# Mutating a nanobody against a DUF4258 domain-containing protein

The target is a DUF4258 domain-containing protein from Thermodesulfobacteriota: MSQLEWIKAIEEGAVEWSAHALKTMFERDISREAVTHVIRTGEVIEEYPEDRPFPSTLILGFWQNKPLHAVTAYDTAGGRLYIITAYAPDERHFQPDWKVRRIK

The starting binder is a nanobody of 119 residues: QVQLVESGGGLVQAGGSLRLSCTASGRTDGIFAMAWFRQAPGKEREFLATVFLSFGITYYMDSVKGRFTISRDKGKNTVYLQMDSLKPEDTAVYYCTAKALYNGIKQYWGQGTQVTVSS

Here is the predicted structure of the unmutated complex.
Amino acid sequence: MSQLEWIKAIEEGAVEWSAHALKTMFERDISREAVTHVIRTGEVIEEYPEDRPFPSTLILGFWQNKPLHAVTAYDTAGGRLYIITAYAPDERHFQPDWKVRRIK
Amino acid sequence: QVQLVESGGGLVQAGGSLRLSCTASGRTDGIFAMAWFRQAPGKEREFLATVFLSFGITYYMDSVKGRFTISRDKGKNTVYLQMDSLKPEDTAVYYCTAKALYNGIKQYWGQGTQVTVSS
């Protein structure tokens, strides 16, 4: 299970944060703890298994009852999780379930 | 919204070198990875190399590791594929691709550039 591997990576500190992710999180007041919580407990809503070198995913979760999306890539061979970005989904782009993209 | 244009393909003799370029234009601010693929006639598209732009991480398939080098021009959203020690089996159309953040992930492909390696 990929999510169990992600949880292990988080527990071992094998997490890399992109500069883009850190900037976005700072601007939006999103903590690293919130993002790791979402990754551990959230629902995979989009998958890109053909991505090379590392498969990537879009994860929906909740922190303090607010929705968050996290985009990650996981290096299976190295056991490292890469945080590409994280953000709060908005109603202009997602339906109320925060999973289904709005059509225009 | 992102356009990718490959260049640098051509005819080269075995043992020679070529440098491919791929320039991204349009809404490029969300691009986080760029990669090279190739497709020979009658074969499936083959991943070759990628660079994670924010992390500076490169990755190569074993078939090209040591012969091909992916690199980037920081200021221009351009990536290169330096291909050395070329072999006839490297003959293919080479494609550039980019992954970008746009309310999730979106992938873009170039139109490809032909590389032909003669014996």

The target site spans strand residues Glu46, Tyr48, Ser56 to Leu58, Val71, Ala73, Tyr82 to Thr85 and Tyr87. It also takes in the helical His20 and loop residues Glu16 to Ser18, Asp51 to Phe54, His93, Phe94 and Arg101. Both chains are numbered sequentially, without an antibody scheme.

All structures and binding effects here are computed and would need confirming by experiment. Each trial mutates the working design, the best binder so far. Initially this is the starting nanobody, which cannot be placed reliably on the target.

1. The complex formed with the binder bearing F55I in CDR2 and I105G in CDR3 is predicted to be looser than with the working design. The mutations remove an aromatic ring and a hydrophobic side chain, but neither binder docks convincingly, so contacts cannot explain the result. Both mutations are discarded.

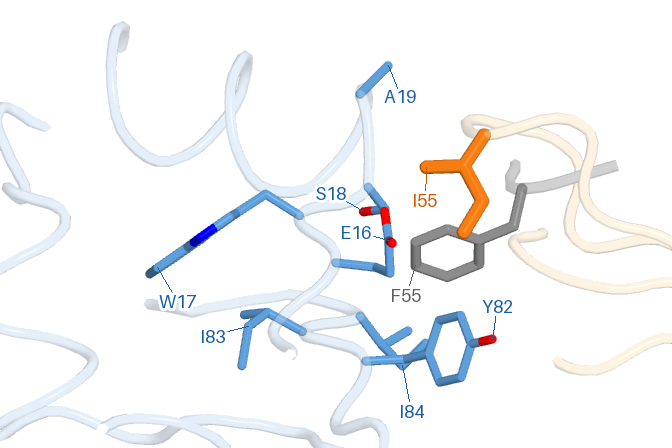
F55I near target Glu16 to Ala19 and Tyr82 to Ile84, with the old side chain gray, the new one orange and target residues blue. In every panel, a dashed line is a polar contact in that particular model; the text goes by what most predictions agree on, which may be fewer bonds.

2. The K99R variant is expected to bind about as tightly as the working design. This CDR3 exchange preserves a positive charge and leaves the pose unresolved. Lys99 stays.

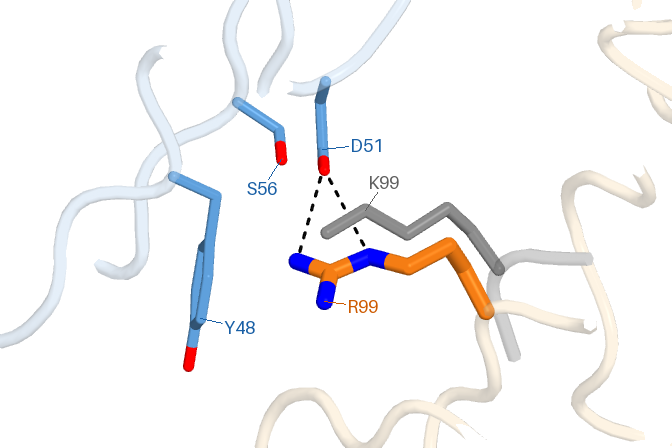
K99R with target Tyr48, Asp51 and Ser56.

3. The binder carrying Y59Q is predicted to far outperform the working design. A credible pose emerges, in which Gln59 of CDR2 rests against target Pro53 and hydrogen-bonds to its backbone. The slimmer, flexible side chain may fit beside this loop more easily than a ring does. Y59Q is carried forward.

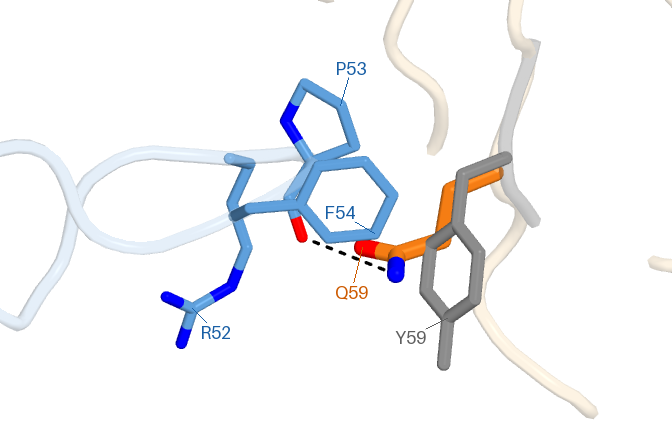
Y59Q with target Arg52, Pro53 and Phe54.

4. A33R leaves the binder, by prediction, about as potent as the working design. In CDR1, Ala33 only grazes target Arg52, whereas Arg33 hydrogen-bonds to that residue's backbone and forms a salt bridge with target Asp51. Binder Thr50, Ile57 and Ile105 also gain contacts, but Gln59 loses its hydrogen bond, which may offset the gains. The mutation is not kept.

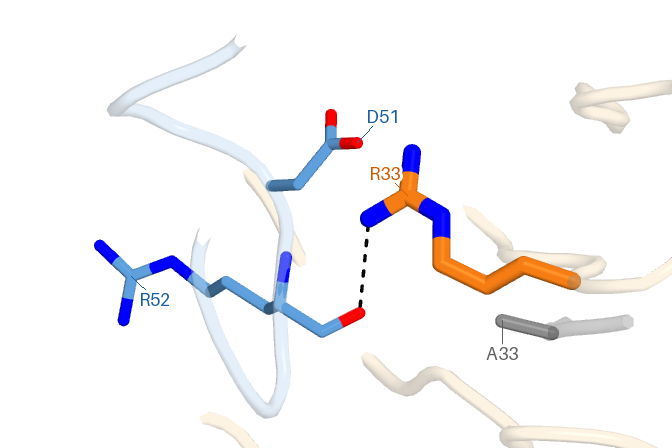
A33R with target Asp51 and Arg52.

5. The modelled grip of the F52V variant loosens sharply. Phe52 of CDR2 lies against a largely hydrophobic patch of target Pro53, Phe54, Ala73, Tyr82 and Ile84, and with valine no dependable pose remains. A short, branched side chain probably cannot reach across this patch. Phe52 is retained.

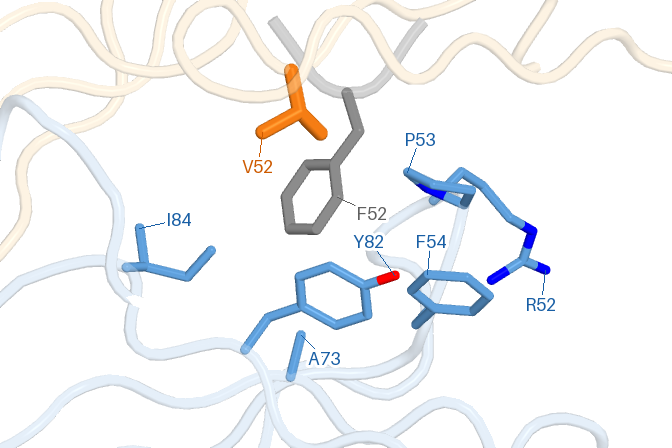
F52V with target Arg52 to Phe54, Ala73, Tyr82 and Ile84.

6. Under L101I, predicted binding is better. Leu101 of CDR3 touches target His20, Val71, Ile84 and Thr85, while isoleucine keeps only Val71 and Thr85. The contacts do not explain the gain, although branching nearer the backbone might steady the loop. L101I joins the working design.

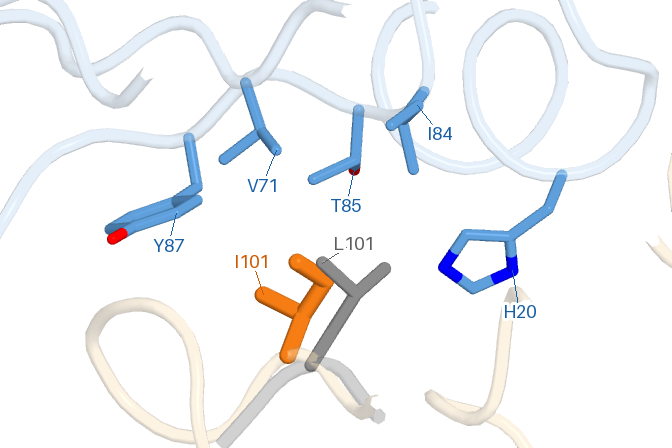
L101I with target His20, Val71, Ile84, Thr85 and Tyr87.

7. The complex formed with the binder bearing K99R, now on a docked background, is predicted to be about as tight as with the working design. Lysine and arginine both make a salt bridge with target Asp51, and arginine's extra contact with target Tyr48 seems to add little. Lys99 stays.

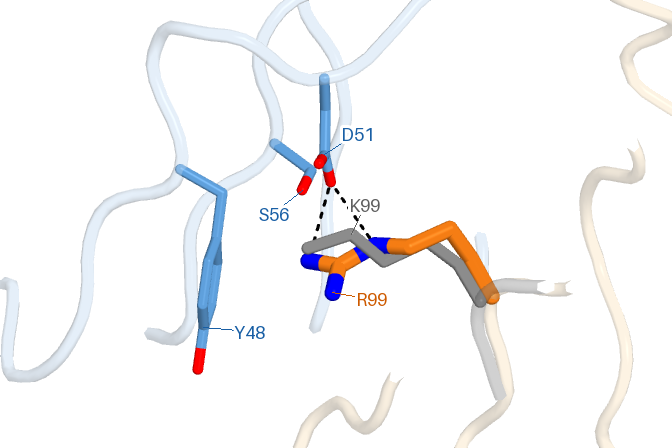
K99R beside target Tyr48, Asp51 and Ser56.

8. The variant combining A33R and K99R is expected to bind more tightly than the working design. Both arginines pair with target Asp51, and Arg99 again touches target Tyr48. Arg33 goes well beyond alanine's marginal contact, hydrogen-bonding to target Ser56 and the backbone of Arg52 and Phe54. Binder Gln59 trades its hydrogen bond for packing against target Arg52.

   Neither mutation helps alone, so they may cooperate, although the solo trial of A33R precedes L101I. Both are carried forward.

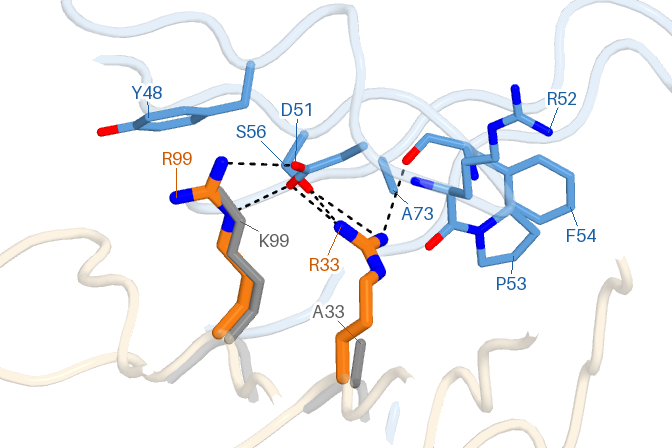
A33R and K99R with target Tyr48, Asp51 to Phe54, Ser56 and Ala73.

9. The binder carrying I57W and I105M is predicted to fall far short of the working design. Ile57 of CDR2 nestles against target Pro53, Phe54 and Tyr82. Ile105 of CDR3 meets target Tyr48 and Val71, and its backbone bonds to target Arg101. The variant has no reliable pose, perhaps because tryptophan crowds the interface or methionine fits poorly. The two effects cannot be separated, and both mutations are discarded.

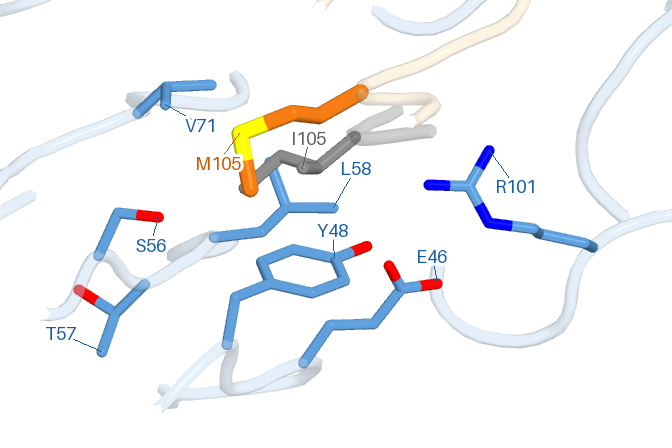
I105M with target Glu46, Tyr48, Ser56 to Leu58, Val71 and Arg101.

10. F52M and K106G together are predicted to render the binder more potent. Met52 keeps the contacts with target Pro53, Phe54 and Tyr82 but gives up Ala73 and Ile84, so it seems to have the reach that valine lacks. In CDR3, Lys106 sits near the like-charged target Arg101, whereas glycine makes no lasting contact. Relief of that repulsion may outweigh the loss of binder Asn103's backbone bond to Arg101, though neither mutation is tested alone. Both are kept.

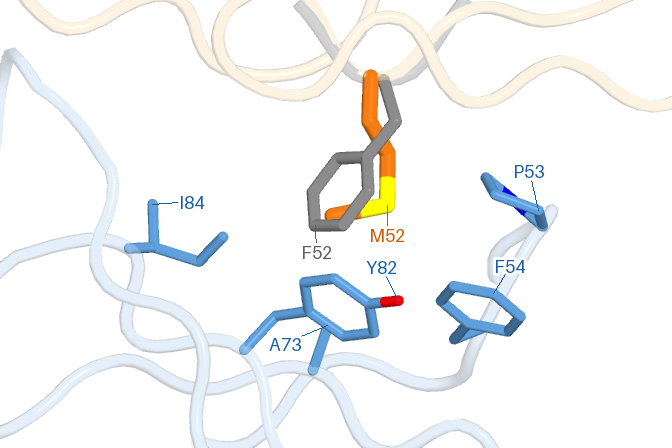
F52M with target Pro53, Phe54, Ala73, Tyr82 and Ile84.

11. The computed grip of the variant with S54F and F55Y tightens. In CDR2, Ser54 scarcely reaches target Ser18 and His20, while the new phenylalanine lies against His20. Tyr55 preserves the old ring's packing on target Glu16, Trp17, Ser18 and Tyr82, extends it to Ile83, and hydrogen-bonds to the backbone of Glu16, Ser18 and Ile83. Binder Asn103 also gains contact with target Phe94.

    The tyrosine hydroxyl plausibly anchors a ring that already fits, but the credit belongs to the pair. Both are carried forward.

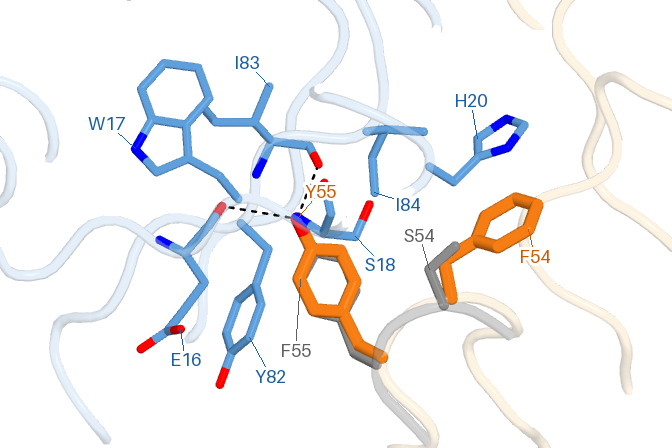
S54F and F55Y with target Glu16 to Ser18, His20 and Tyr82 to Ile84.

12. Under I105Y, predicted binding is worse. Ile105 by now packs against target Tyr48, Thr57, Leu58 and Val71, and its backbone bonds to Glu46, Tyr48 and Arg101. Tyrosine touches only Arg101, suggesting that the ring is too bulky for this niche. CDR3 rearranges, gaining some contacts but losing those of Ile101 with target Thr85 and Tyr87 and of Asn103 with target Phe94. Ile105 is retained.

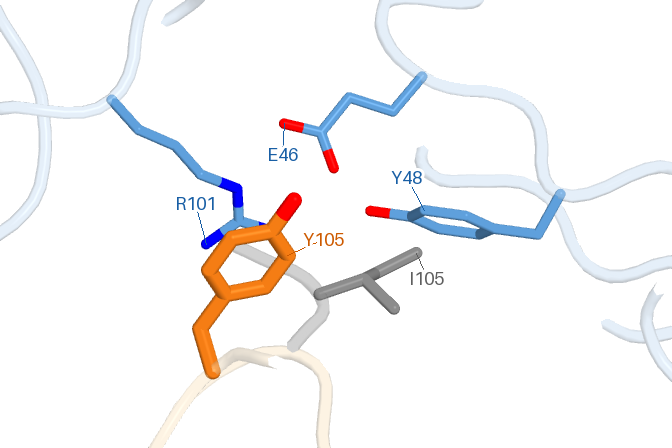
I105Y with target Glu46, Tyr48 and Arg101, the old binder laid onto the new pose.

13. The complex formed with the binder bearing F54L and Y55S is predicted to be far looser than with the working design. Leu54 leaves target His20 for Ser18, Tyr82 and Ile84. Ser55 touches only target Tyr82, forfeiting tyrosine's hydrogen bonds and most of its packing, and binder Ile57, Ile101 and Asn103 also lose contacts. Removing both rings probably loosens this end of the interface, though their separate shares are unknown. Both mutations are discarded.

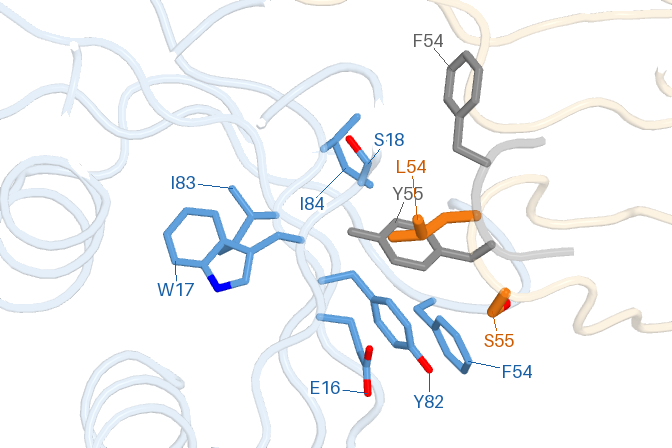
F54L and Y55S with target Glu16 to Ser18, Phe54 and Tyr82 to Ile84.

14. The T50Y variant is expected to bind far less tightly than the working design. Thr50 of CDR2 fits against target Arg52 and Pro53 and hydrogen-bonds to the Arg52 backbone, whereas tyrosine keeps only the packing on Arg52. Binder Phe47 loses target Arg52, and Ile105 loses its bonds to target Glu46 and Tyr48. The larger ring may displace the binder, a cost that new bonds from Asn103 to target Asp90 apparently cannot repay. Thr50 stays.

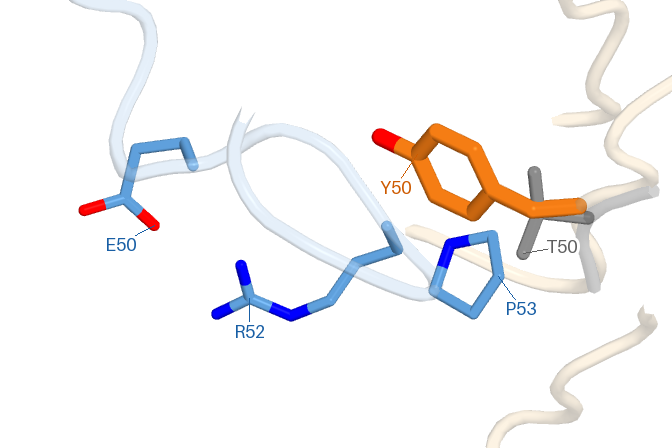
T50Y with target Glu50, Arg52 and Pro53.

15. The binder carrying F54Y is predicted to roughly match the working design. Either ring rests on target His20, and the added hydroxyl finds no evident partner. The phenylalanine stays.

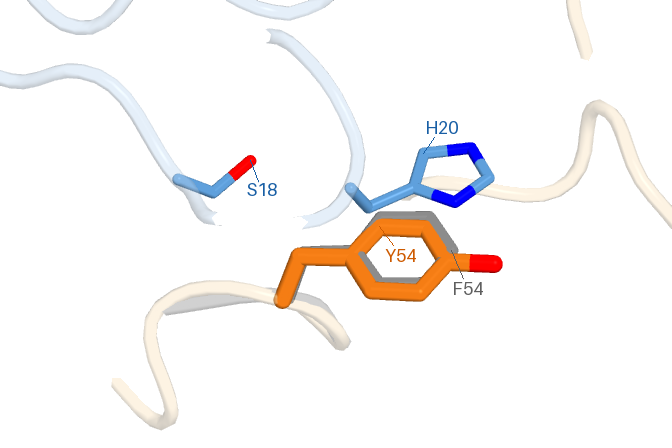
F54Y with target Ser18 and His20.

16. F54H is predicted to leave the binder about equally potent. The smaller, more polar histidine also lies against target His20, which suggests that a flat ring suffices here. The working design is unchanged.

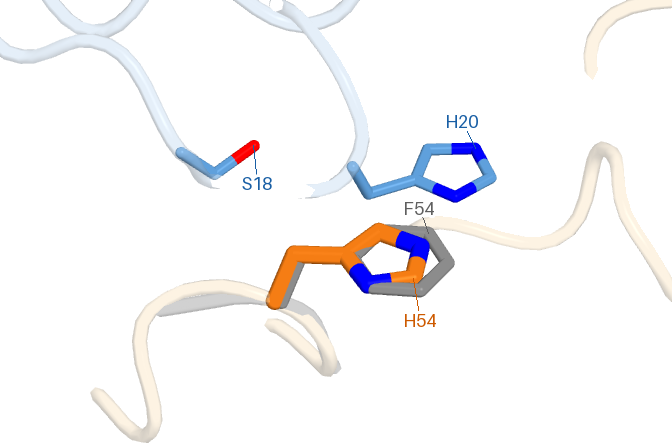
F54H with target Ser18 and His20.

17. The modelled grip of the variant with R33Y and N103S neither tightens nor loosens appreciably. Tyr33 gives up the salt bridge and the bond to the target Arg52 backbone, but packs along Asp51 to Pro53 and bonds to the backbone of target Phe54. In CDR3, Ser103 still touches target His93 but loses asparagine's hydrogen bond to it and the contact with Phe94, while its backbone gains a bond to target Arg101. These exchanges may balance, and neither mutation is kept.

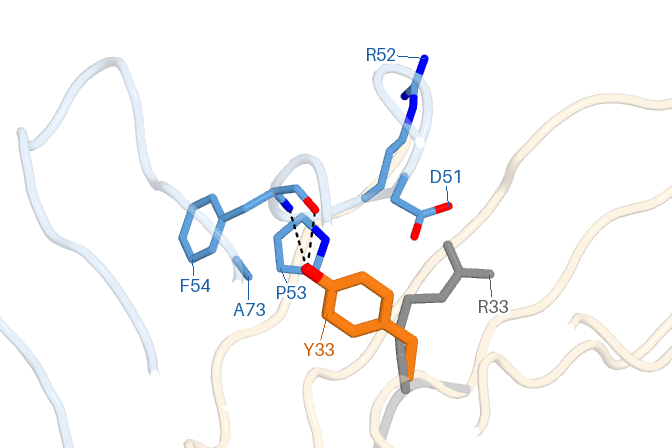
R33Y with target Asp51 to Phe54 and Ala73.

The best design overall comes from trial 11 and carries A33R, F52M, S54F, F55Y, Y59Q, K99R, L101I and K106G. It docks with confidence and is predicted to bind far better than the starting nanobody.

Its sequence is: QVQLVESGGGLVQAGGSLRLSCTASGRTDGIFRMAWFRQAPGKEREFLATVMLFYGITQYMDSVKGRFTISRDKGKNTVYLQMDSLKPEDTAVYYCTARAIYNGIGQYWGQGTQVTVSS

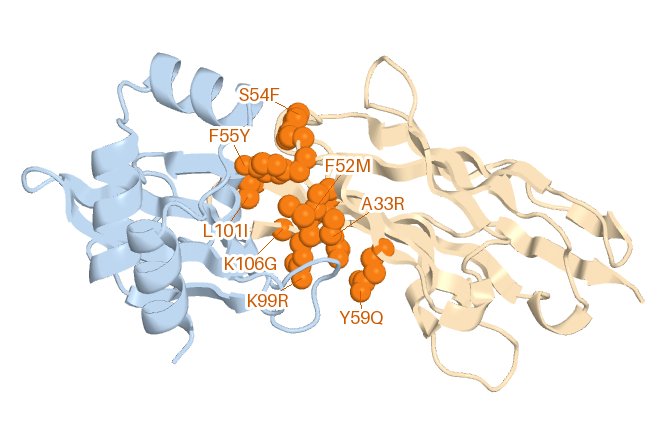
The final complex, with the target pale blue, the binder pale orange and side chains that differ from the start as orange spheres.

Against this target, the predictions favor a binder that closely follows the loop from Asp51 to Phe54. On the binder, this means a small polar threonine at 50, glutamine at 59, a far-reaching hydrophobic methionine or phenylalanine at 52, and isoleucine at 57. Arginines at 33 and 99 together suit target Asp51, although tyrosine at 33 is tolerated alongside Ser103.

At the other end of CDR2, the models favor an aromatic ring at 54 against target His20, and tyrosine at 55 to combine packing with hydrogen bonds to the target backbone. In CDR3, they favor isoleucines at 101 and 105 against the target's strands and, together with Met52, glycine at 106 in place of a positive charge near target Arg101.

The predictions argue against tyrosine at binder positions 50, 59 or 105, valine at 52, the pairing of Trp57 with Met105, and removing both rings at 54 and 55.